Researcher: The target is human Grifin: MAVQSKAFCAGGLAPGWKLLVQGHADSGEDRFETNFLLETGDIAFHIKPRFSSATVVGNAFQYGRWGPEQVSSIFPLAPGEPFEIEVSWDAEHFHVYAPEHKVLQFPCRQRPLGATTRVRVLSDHCLAQVELAKRGLSWGDRGY

The starting design is an 83-residue minibinder: MLSDEEQLKLVEKIYEEHKEEILKNKNKPIPLRVPPDGKKIKAEVKAEDDEYKVRLPLDDNIDAYIYIDKDGNIEAISLNEKQ

This is the structural model for those sequences.
């Protein structure tokens, strides 16, 4: 996997922002993941699809270890098909959406939300688009 | 190959060197020069409610995006691999 997008949020994550990831999985062996990180390298929110079980997995990495996984059976990806994932956040949760689906709601394990200052999107293939967006300031429409 | 910190500093430097032009010329392409060799790029600026989003096509492989608040301060920077 290679880094496809890196973001640096000067005051950390705040409500009203979202991350849009659009891509195409060529096979059930393709990997991608999104990480929301602190400058320490801790991961406030890690999210990835697991094709082998058709699940979406959320977790956090704190104190030198992974916490318990949160697993969703809502799996909006298929090999050979385009996908779209939107991640948004507030003070209490990360929210993961796909078209017509709420995929995952992950309770924030790392407080405060503003201590999370970095976003990384990794994949085996180039993604069609990765966009960090604030309401009303988006370069990408659907289909960008 | 620039590290994350070097890429971040480069983007910040471009903004600081062109800040007045960026904030003055809303929604217009702006010719800029990228340090240190002065490579020419066309920045794209979008403004709404006194907040700004600037796209910097740093090279054929990388776009940088700068999100700027109403006070002219950087809120976020993203570095994206092109398609």
């Amino acid at each position: 996997m290679a880094v496809q997008s890196k973001a640096f949020c000067a005051g950390g994550l705040a409500p009203g922002w979202k991350l849009l990831v659009q891509g195409h999985a060529d096979s059930g062996e393709d990997r991608f993941e999104t990480n929301f990180l602190l400058e320490t390298g801790d991961i406030a929110f890690h999210i990835k699809p697991r094709f082998s079980s058709a699940t979406v997995v959320g977790n956090a990495f704190q104190y030198g270890r992974w916490g318990p996984e949160q697993v969703s059976s809502i799996f909006p990806l298929a090999p050979g098909e385009p996908f779209e994932i939107e991640v948004s956040w507030d003070a209490e949760h990360f929210h993961v959406y796909a078209p017509e689906h709420k995929v995952l709601q992950f309770p924030c394990r790392q407080r405060p939300l503003g201590a999370t200052t970095r976003v990384r999107v990794l994949s085996d293939h180039c993604l069609a688009q990765v966009e960090l967006a604030k309401r009303g300031l988006s370069w990408g429409d659907r289909g960008y | 190959m620039l590290s994350d910190e070097e890429q971040l500093k480069l983007v910040e430097k471009i903004y600081e060197e062109h800040k007045e032009e960026i904030l003055k010329n809303k929604n217009k392409p702006i010719p800029l020069r990228v340090p240190p060799d002065g490579k020419k790029i066309k920045a794209e600026v979008k403004a709404e409610d006194d907040e700004y989003k600037v796209r910097l096509p740093l090279d054929d492989n990388i776009d940088a995006y700068i999100y700027i608040d109403k006070d002219g301060n950087i809120e976020a920077i993203s570095l994206n691999e092109k398609q």

Where do they meet?

Modeller: Every structure and binding effect here is a computational prediction, not a measurement. Binder strand 5 pairs with the backbone of target Gln4, Lys6, Phe8 and Ala10, while helix 1 covers target Lys6 and Phe8. Strand 4 reaches a hydrophobic patch at target Trp17 and Leu132, and strands 2 to 4 meet target Trp139, in a loop. Each step modifies the incumbent, the best design so far.

Researcher: Will K53L, R55K and L79I let the binder engage the target more strongly?

Modeller: Yes, more strongly in the prediction, and this becomes the incumbent. On strand 3, Leu53 gives up lysine's salt bridge to target Glu131 but adds target Leu137 and Ser138 to its Trp139 contact, suggesting that this loop suits a nonpolar partner. Binder Lys55 stays against that tryptophan, and Ile79 keeps its backbone pairing.

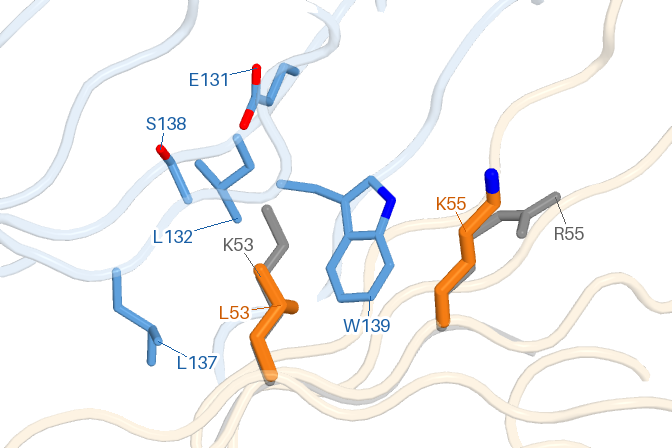
K53L and R55K, with old side chains gray, new ones orange, and target residues including Glu131, Leu137 and Trp139 blue. Each close-up shows one of several predicted models, with close polar atoms joined by dashes; the discussion ignores those that don't recur across predictions.

Researcher: Do E44R, E48N, Y67F and E75D improve binding, or are they a liability?

Modeller: They improve predicted binding and are carried forward. On strand 4, Phe67 loses tyrosine's hydrogen bond to the target Leu132 backbone but extends its contacts from Trp17 and Leu132 to Ala133 and Lys134. A plain ring may suit this patch better, though no substitution is isolated. The other three positions keep their contacts.

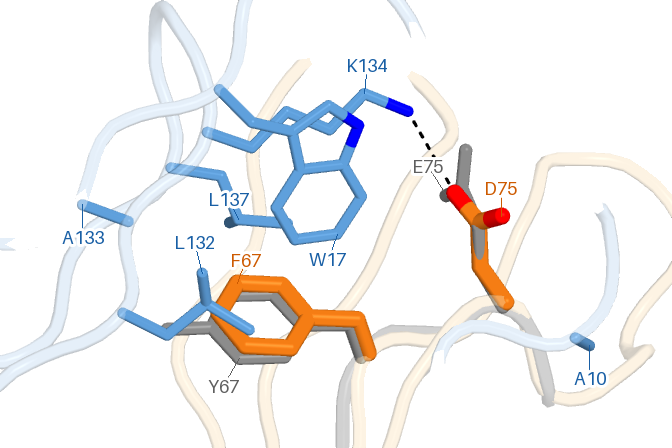
E75D and Y67F near target Trp17, Leu132 and Lys134.

Researcher: What do N48S, E51M and K55R do to the strength of the complex?

Modeller: They are predicted to weaken it, so the incumbent stays. In a binder loop, Met51 lies against target Lys134 and Leu137 but cannot reproduce glutamate's salt bridge to that lysine, a plausible cost. Binder Ser48 remains peripheral, and Arg55 still meets target Trp139.

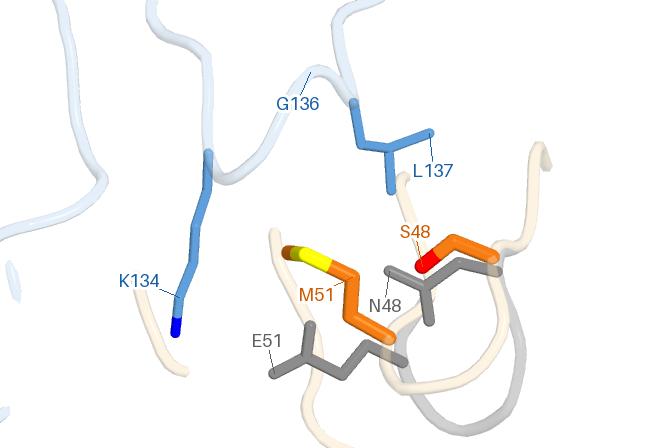
E51M and N48S near target Lys134, Gly136 and Leu137.

Researcher: Tell me whether the I30G, K46G, D75I variant gains or loses affinity.

Modeller: It loses predicted affinity and is dropped. On strand 2, Gly46 lacks the side chain that lies along target Trp139 and hydrogen-bonds to its backbone. Binder Ile75 keeps its strand pairing but forfeits the salt bridge to target Lys134. Binder position 30 has no steady target contact, though glycines could destabilize their strands.

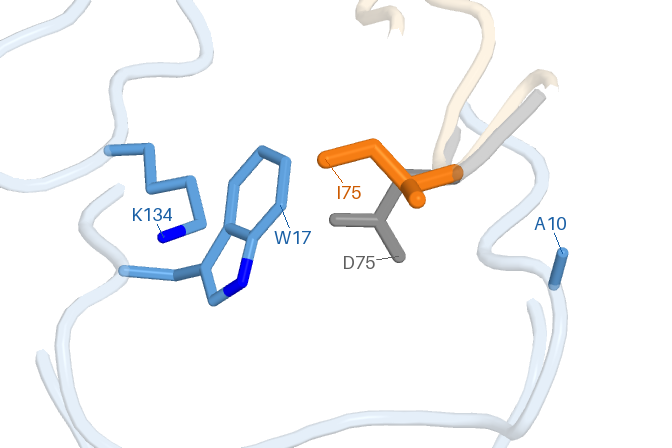
D75I near target Ala10, Trp17 and Lys134.

Researcher: Will H18N, N48S, Y65F and S78L make the binder hold on more tightly?

Modeller: No, about as tightly in the model, so the incumbent stands. On strand 5, Leu78 trades target Ala7 and Leu132 for Val130 and Glu131. Binder Phe65 meets target Trp139 as tyrosine does, Ser48 touches target Leu137, and Asn18 lies outside the interface.

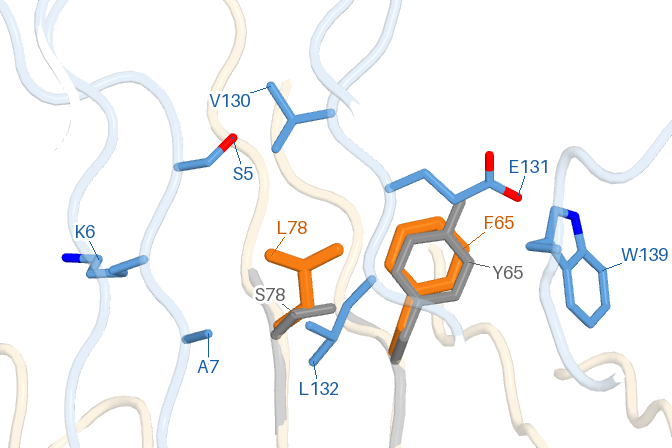
S78L and Y65F near target Ala7, Val130, Glu131 and Trp139.

Researcher: Are F67R, A76F and S78W a help or a liability?

Modeller: A severe predicted liability, and they are discarded. Binder Arg67 gains a salt bridge to target Glu131 but leaves Trp17 and Leu132. The new rings on strand 5 touch more of the target, yet binder Asp75 loses its backbone bond to target Ala10. Their bulk may pry the paired strands apart.

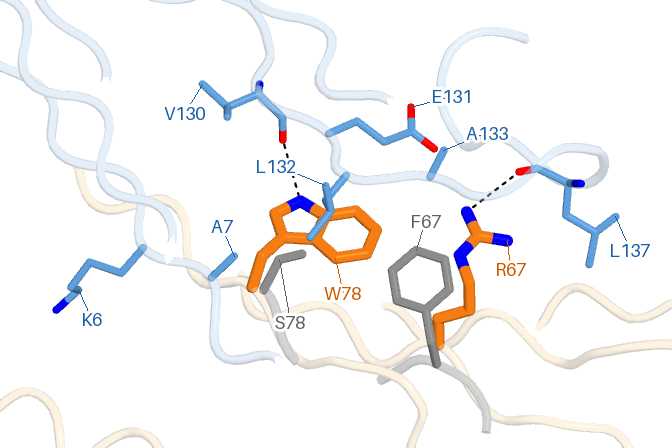
F67R and S78W near target Ala7, Glu131 and Leu132.

Researcher: How do R44L, E51D and I79Q affect the strength of the complex?

Modeller: Nothing notable is predicted, and they are not kept. Binder Leu44 still touches target Trp139, Asp51 preserves the salt bridge to target Lys134, and Gln79 still pairs with target Lys6. Each replacement seems able to do its predecessor's main job.

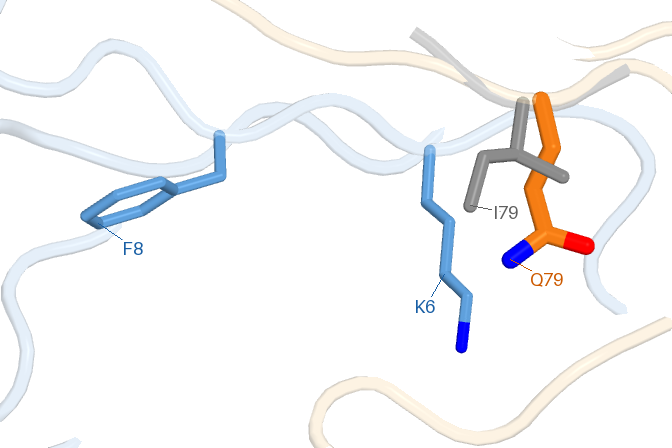
I79Q near target Lys6 and Phe8.

Researcher: Does the L53K variant gain or lose affinity?

Modeller: It loses computed affinity, so Leu53 stays. Lysine restores the salt bridge to target Glu131 and reaches Tyr144, but lets go of Leu137 and Ser138. This lone reversal suggests that nonpolar contact with the loop is worth more here than the charge pair.

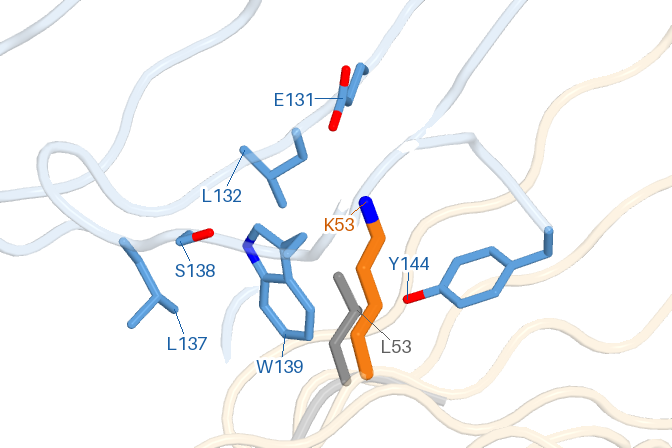
L53K near target Glu131, Leu137, Trp139 and Tyr144.

Researcher: Will K46M, L53F and K55W give stronger engagement?

Modeller: No, weaker engagement is predicted, and the incumbent holds. Binder Met46 loses lysine's hydrogen bond to the target Trp139 backbone, Phe53 covers the same residues as leucine, and Trp55 extends to target Arg142 through Tyr144. The added surface apparently fails to offset the lost bond and contacts elsewhere, such as binder Phe67 with target Ala133.

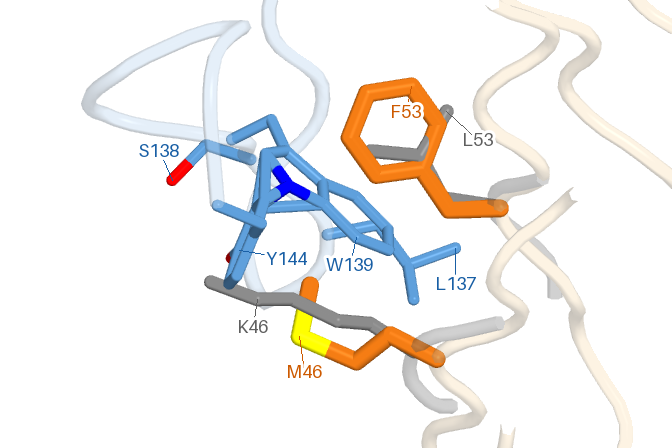
K46M and L53F near target Leu137, Ser138 and Trp139.

Researcher: Do R44E, K55R, F67R and I79F improve binding or harm it?

Modeller: They harm modelled binding and are set aside. Binder Arg67 keeps target Trp17 and bridges to Glu131, but loses the ring's close fit against Leu132 and Lys134. The salt bridge from binder Glu51 to target Lys134 also goes. Binder positions 44 and 55 keep their partner and Phe79 adds contacts, so Arg67 is a likely but unproven cause.

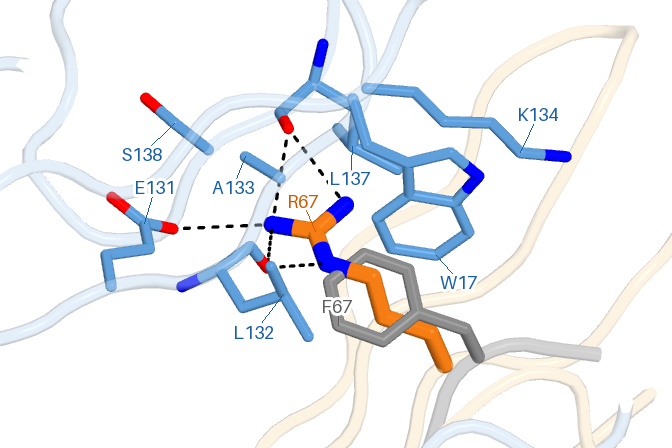
F67R near target Trp17, Glu131 and Leu132.

Researcher: What do D75E, S78F and N80T do to the complex?

Modeller: They greatly weaken it in the prediction and are rejected. The binder shifts position, with Phe78 lodged among target Cys9, Leu13, Trp17 and Leu132. Binder Glu75 no longer pairs with target Ala10, and Thr80 lacks asparagine's hydrogen bonds to target Ser5 and Val130. Burying the ring may come at the expense of strand alignment.

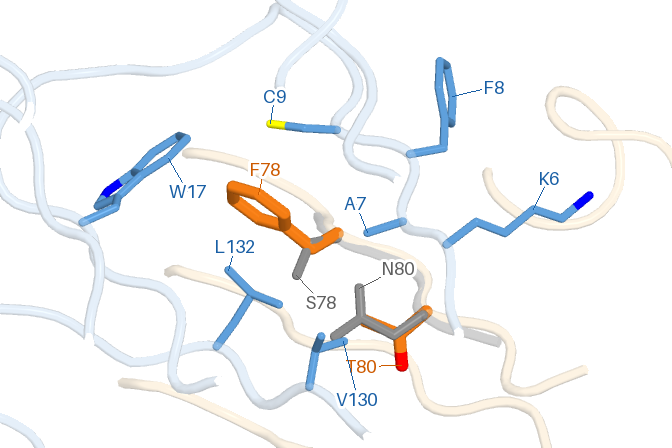
S78F and N80T near target Cys9, Trp17 and Val130, with the old binder overlaid on the new pose.

Researcher: Tell me whether affinity rises or falls with A76F, I77Y and I79Q.

Modeller: Predicted affinity falls sharply, leaving the incumbent in place. The binder moves again: Phe76 now pairs with target Ala10, and Tyr77 takes over alanine's contacts with target Cys9 and Trp17. Backbone bonds to target Phe8 and Lys6 vanish. Since Gln79 is tolerated in an earlier step, the aromatics seem likelier to be disrupting the register.

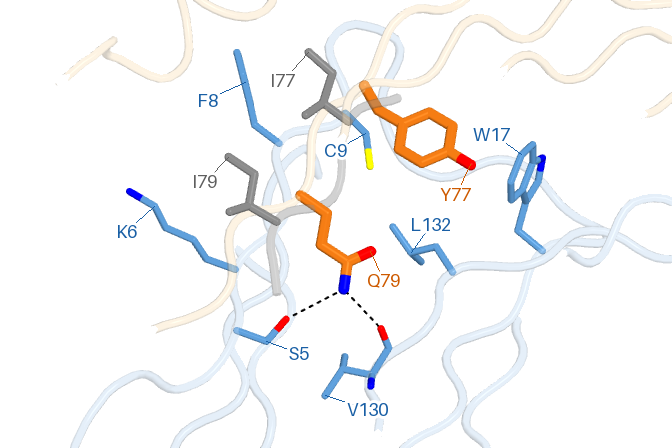
I79Q and I77Y near target Lys6, Phe8 and Trp17.

Researcher: Will L8K let the binder engage more strongly?

Modeller: Yes, slightly more strongly as computed, making this the incumbent. On helix 1, lysine rests against target Phe8 just as leucine does, presumably through its hydrocarbon stem. The contacts do not explain the small gain.

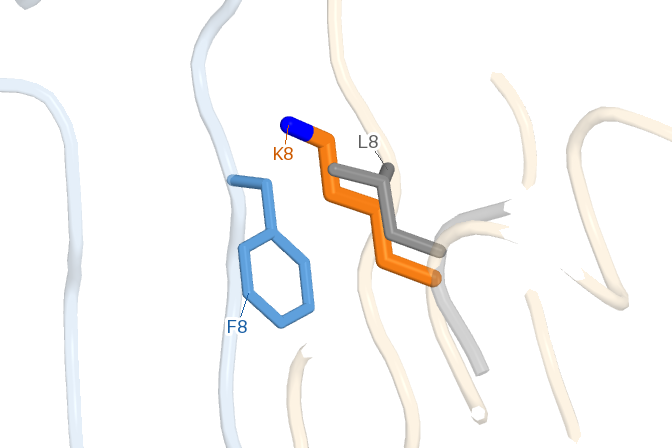
L8K near target Phe8.

Researcher: Does A76W improve binding, or is it a liability?

Modeller: It's a predicted liability, so Ala76 stays. Alanine fits against target Cys9 and Trp17, while tryptophan also reaches residues such as Leu13, Val119 and Leu132. However, neighbouring binder Asp75 loses both its backbone bond to target Ala10 and its salt bridge to target Lys134. Bulk here probably displaces that end of the strand.

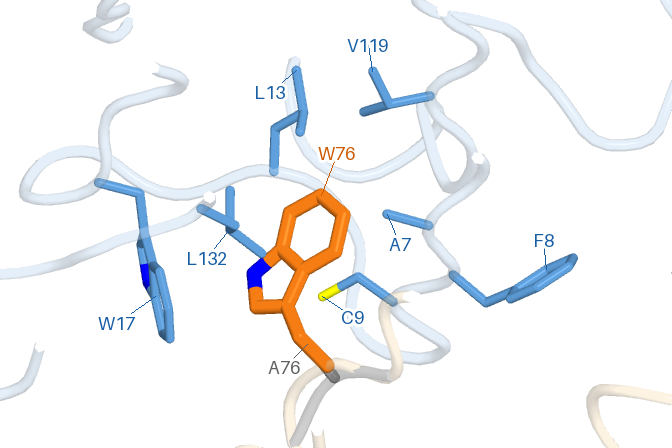
A76W near target Cys9, Leu13, Trp17 and Val119.

Researcher: What does S78L alone do to the strength of the complex?

Modeller: Nothing notable in the model, and serine is retained. Leucine again swaps target Ala7 and Leu132 for Val130 and Glu131, apparently an even exchange.

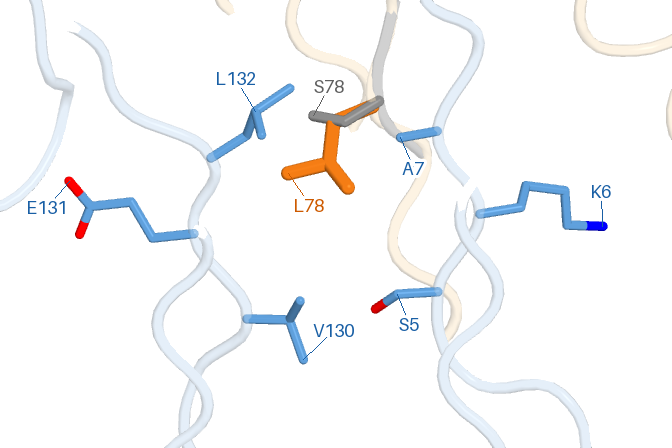
S78L near target Ala7, Val130, Glu131 and Leu132.

Researcher: Does the P31M, Y65F, N73K, E81P variant gain or lose affinity?

Modeller: Neither; expected affinity is about the same, and the incumbent remains. Binder Pro81, which has no amide hydrogen, loses the backbone bond to target Gln4, suggesting that this end of the pairing is forgiving. Binder Phe65 keeps target Trp139, while positions 31 and 73 make no lasting target contact.

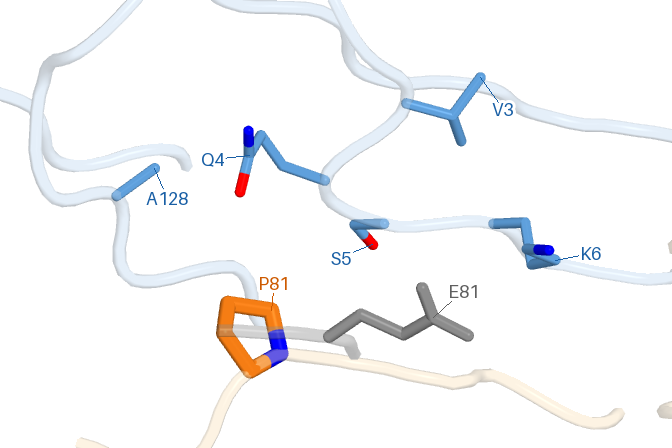
E81P near target Gln4, Ser5 and Ala128.

Researcher: Will Q83T tighten the binder's grip?

Modeller: No, the predicted grip is similar, so it is not adopted. At the binder's tip, threonine gains a hydrogen bond to target Gln4 and loses contact with Ala2, changes that may cancel.

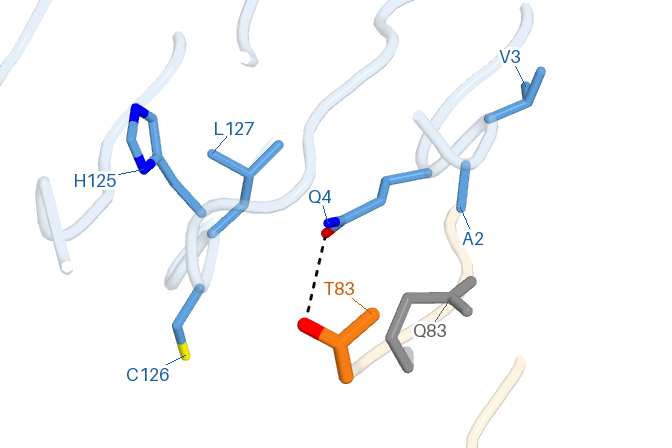
Q83T near target Ala2, Val3 and Gln4.

Researcher: Do K8L, K55R, D75E and I79F help or hinder binding?

Modeller: Neither; they are predicted to be neutral together and are not kept. Binder Glu75 preserves aspartate's contacts with target Ala10, Trp17 and Lys134, so either acid seems to serve. Binder Leu8 and Arg55 keep their partners. Binder Phe79 adds contact with target Phe8, while helix 1 loses salt bridges to target Arg118 and Arg120.

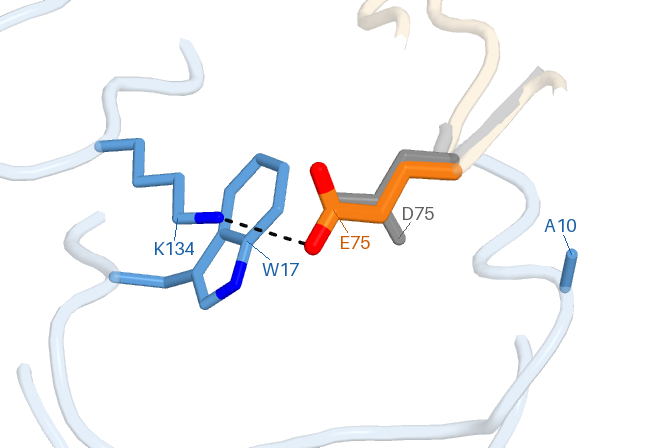
D75E near target Ala10, Trp17 and Lys134.

Researcher: Which design is best overall?

Modeller: The incumbent carrying L8K, E44R, E48N, K53L, R55K, Y67F, E75D and L79I. It is predicted to bind far better than the start, with a confidently modelled interface.

Its sequence is: MLSDEEQKKLVEKIYEEHKEEILKNKNKPIPLRVPPDGKKIKARVKANDDEYLVKLPLDDNIDAYIFIDKDGNIDAISINEKQ

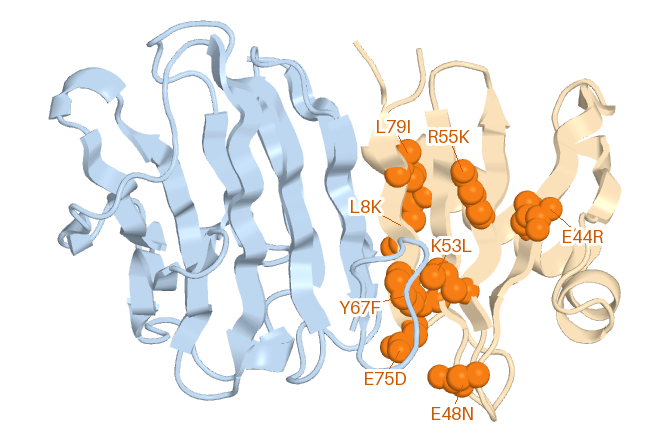
The final complex, with the target pale blue, the binder pale orange and side chains that differ from the start as orange spheres.

Researcher: What does this target want from a binder?

Modeller: The predictions favor a strand held in register, with binder positions 75, 77 and 79 paired to target Ala10, Phe8 and Lys6. Along it they favor an acid at 75, a small residue at 76, serine or leucine at 78, and probably hydrogen-bonding asparagine at 80.

Around that strand, they favor phenylalanine at binder position 67 for target Trp17 and Leu132, leucine at 53 and lysine at 46 for the target's Trp139 loop, and an acid at 51 for target Lys134. Of those four, only Leu53 is tested alone.

They disfavor tryptophan at binder position 76 and lysine at 53 and, judging from combined substitutions, arginine at 67 and aromatics at 76 through 78. Extra contact brings no predicted benefit when it costs the core strand pairing.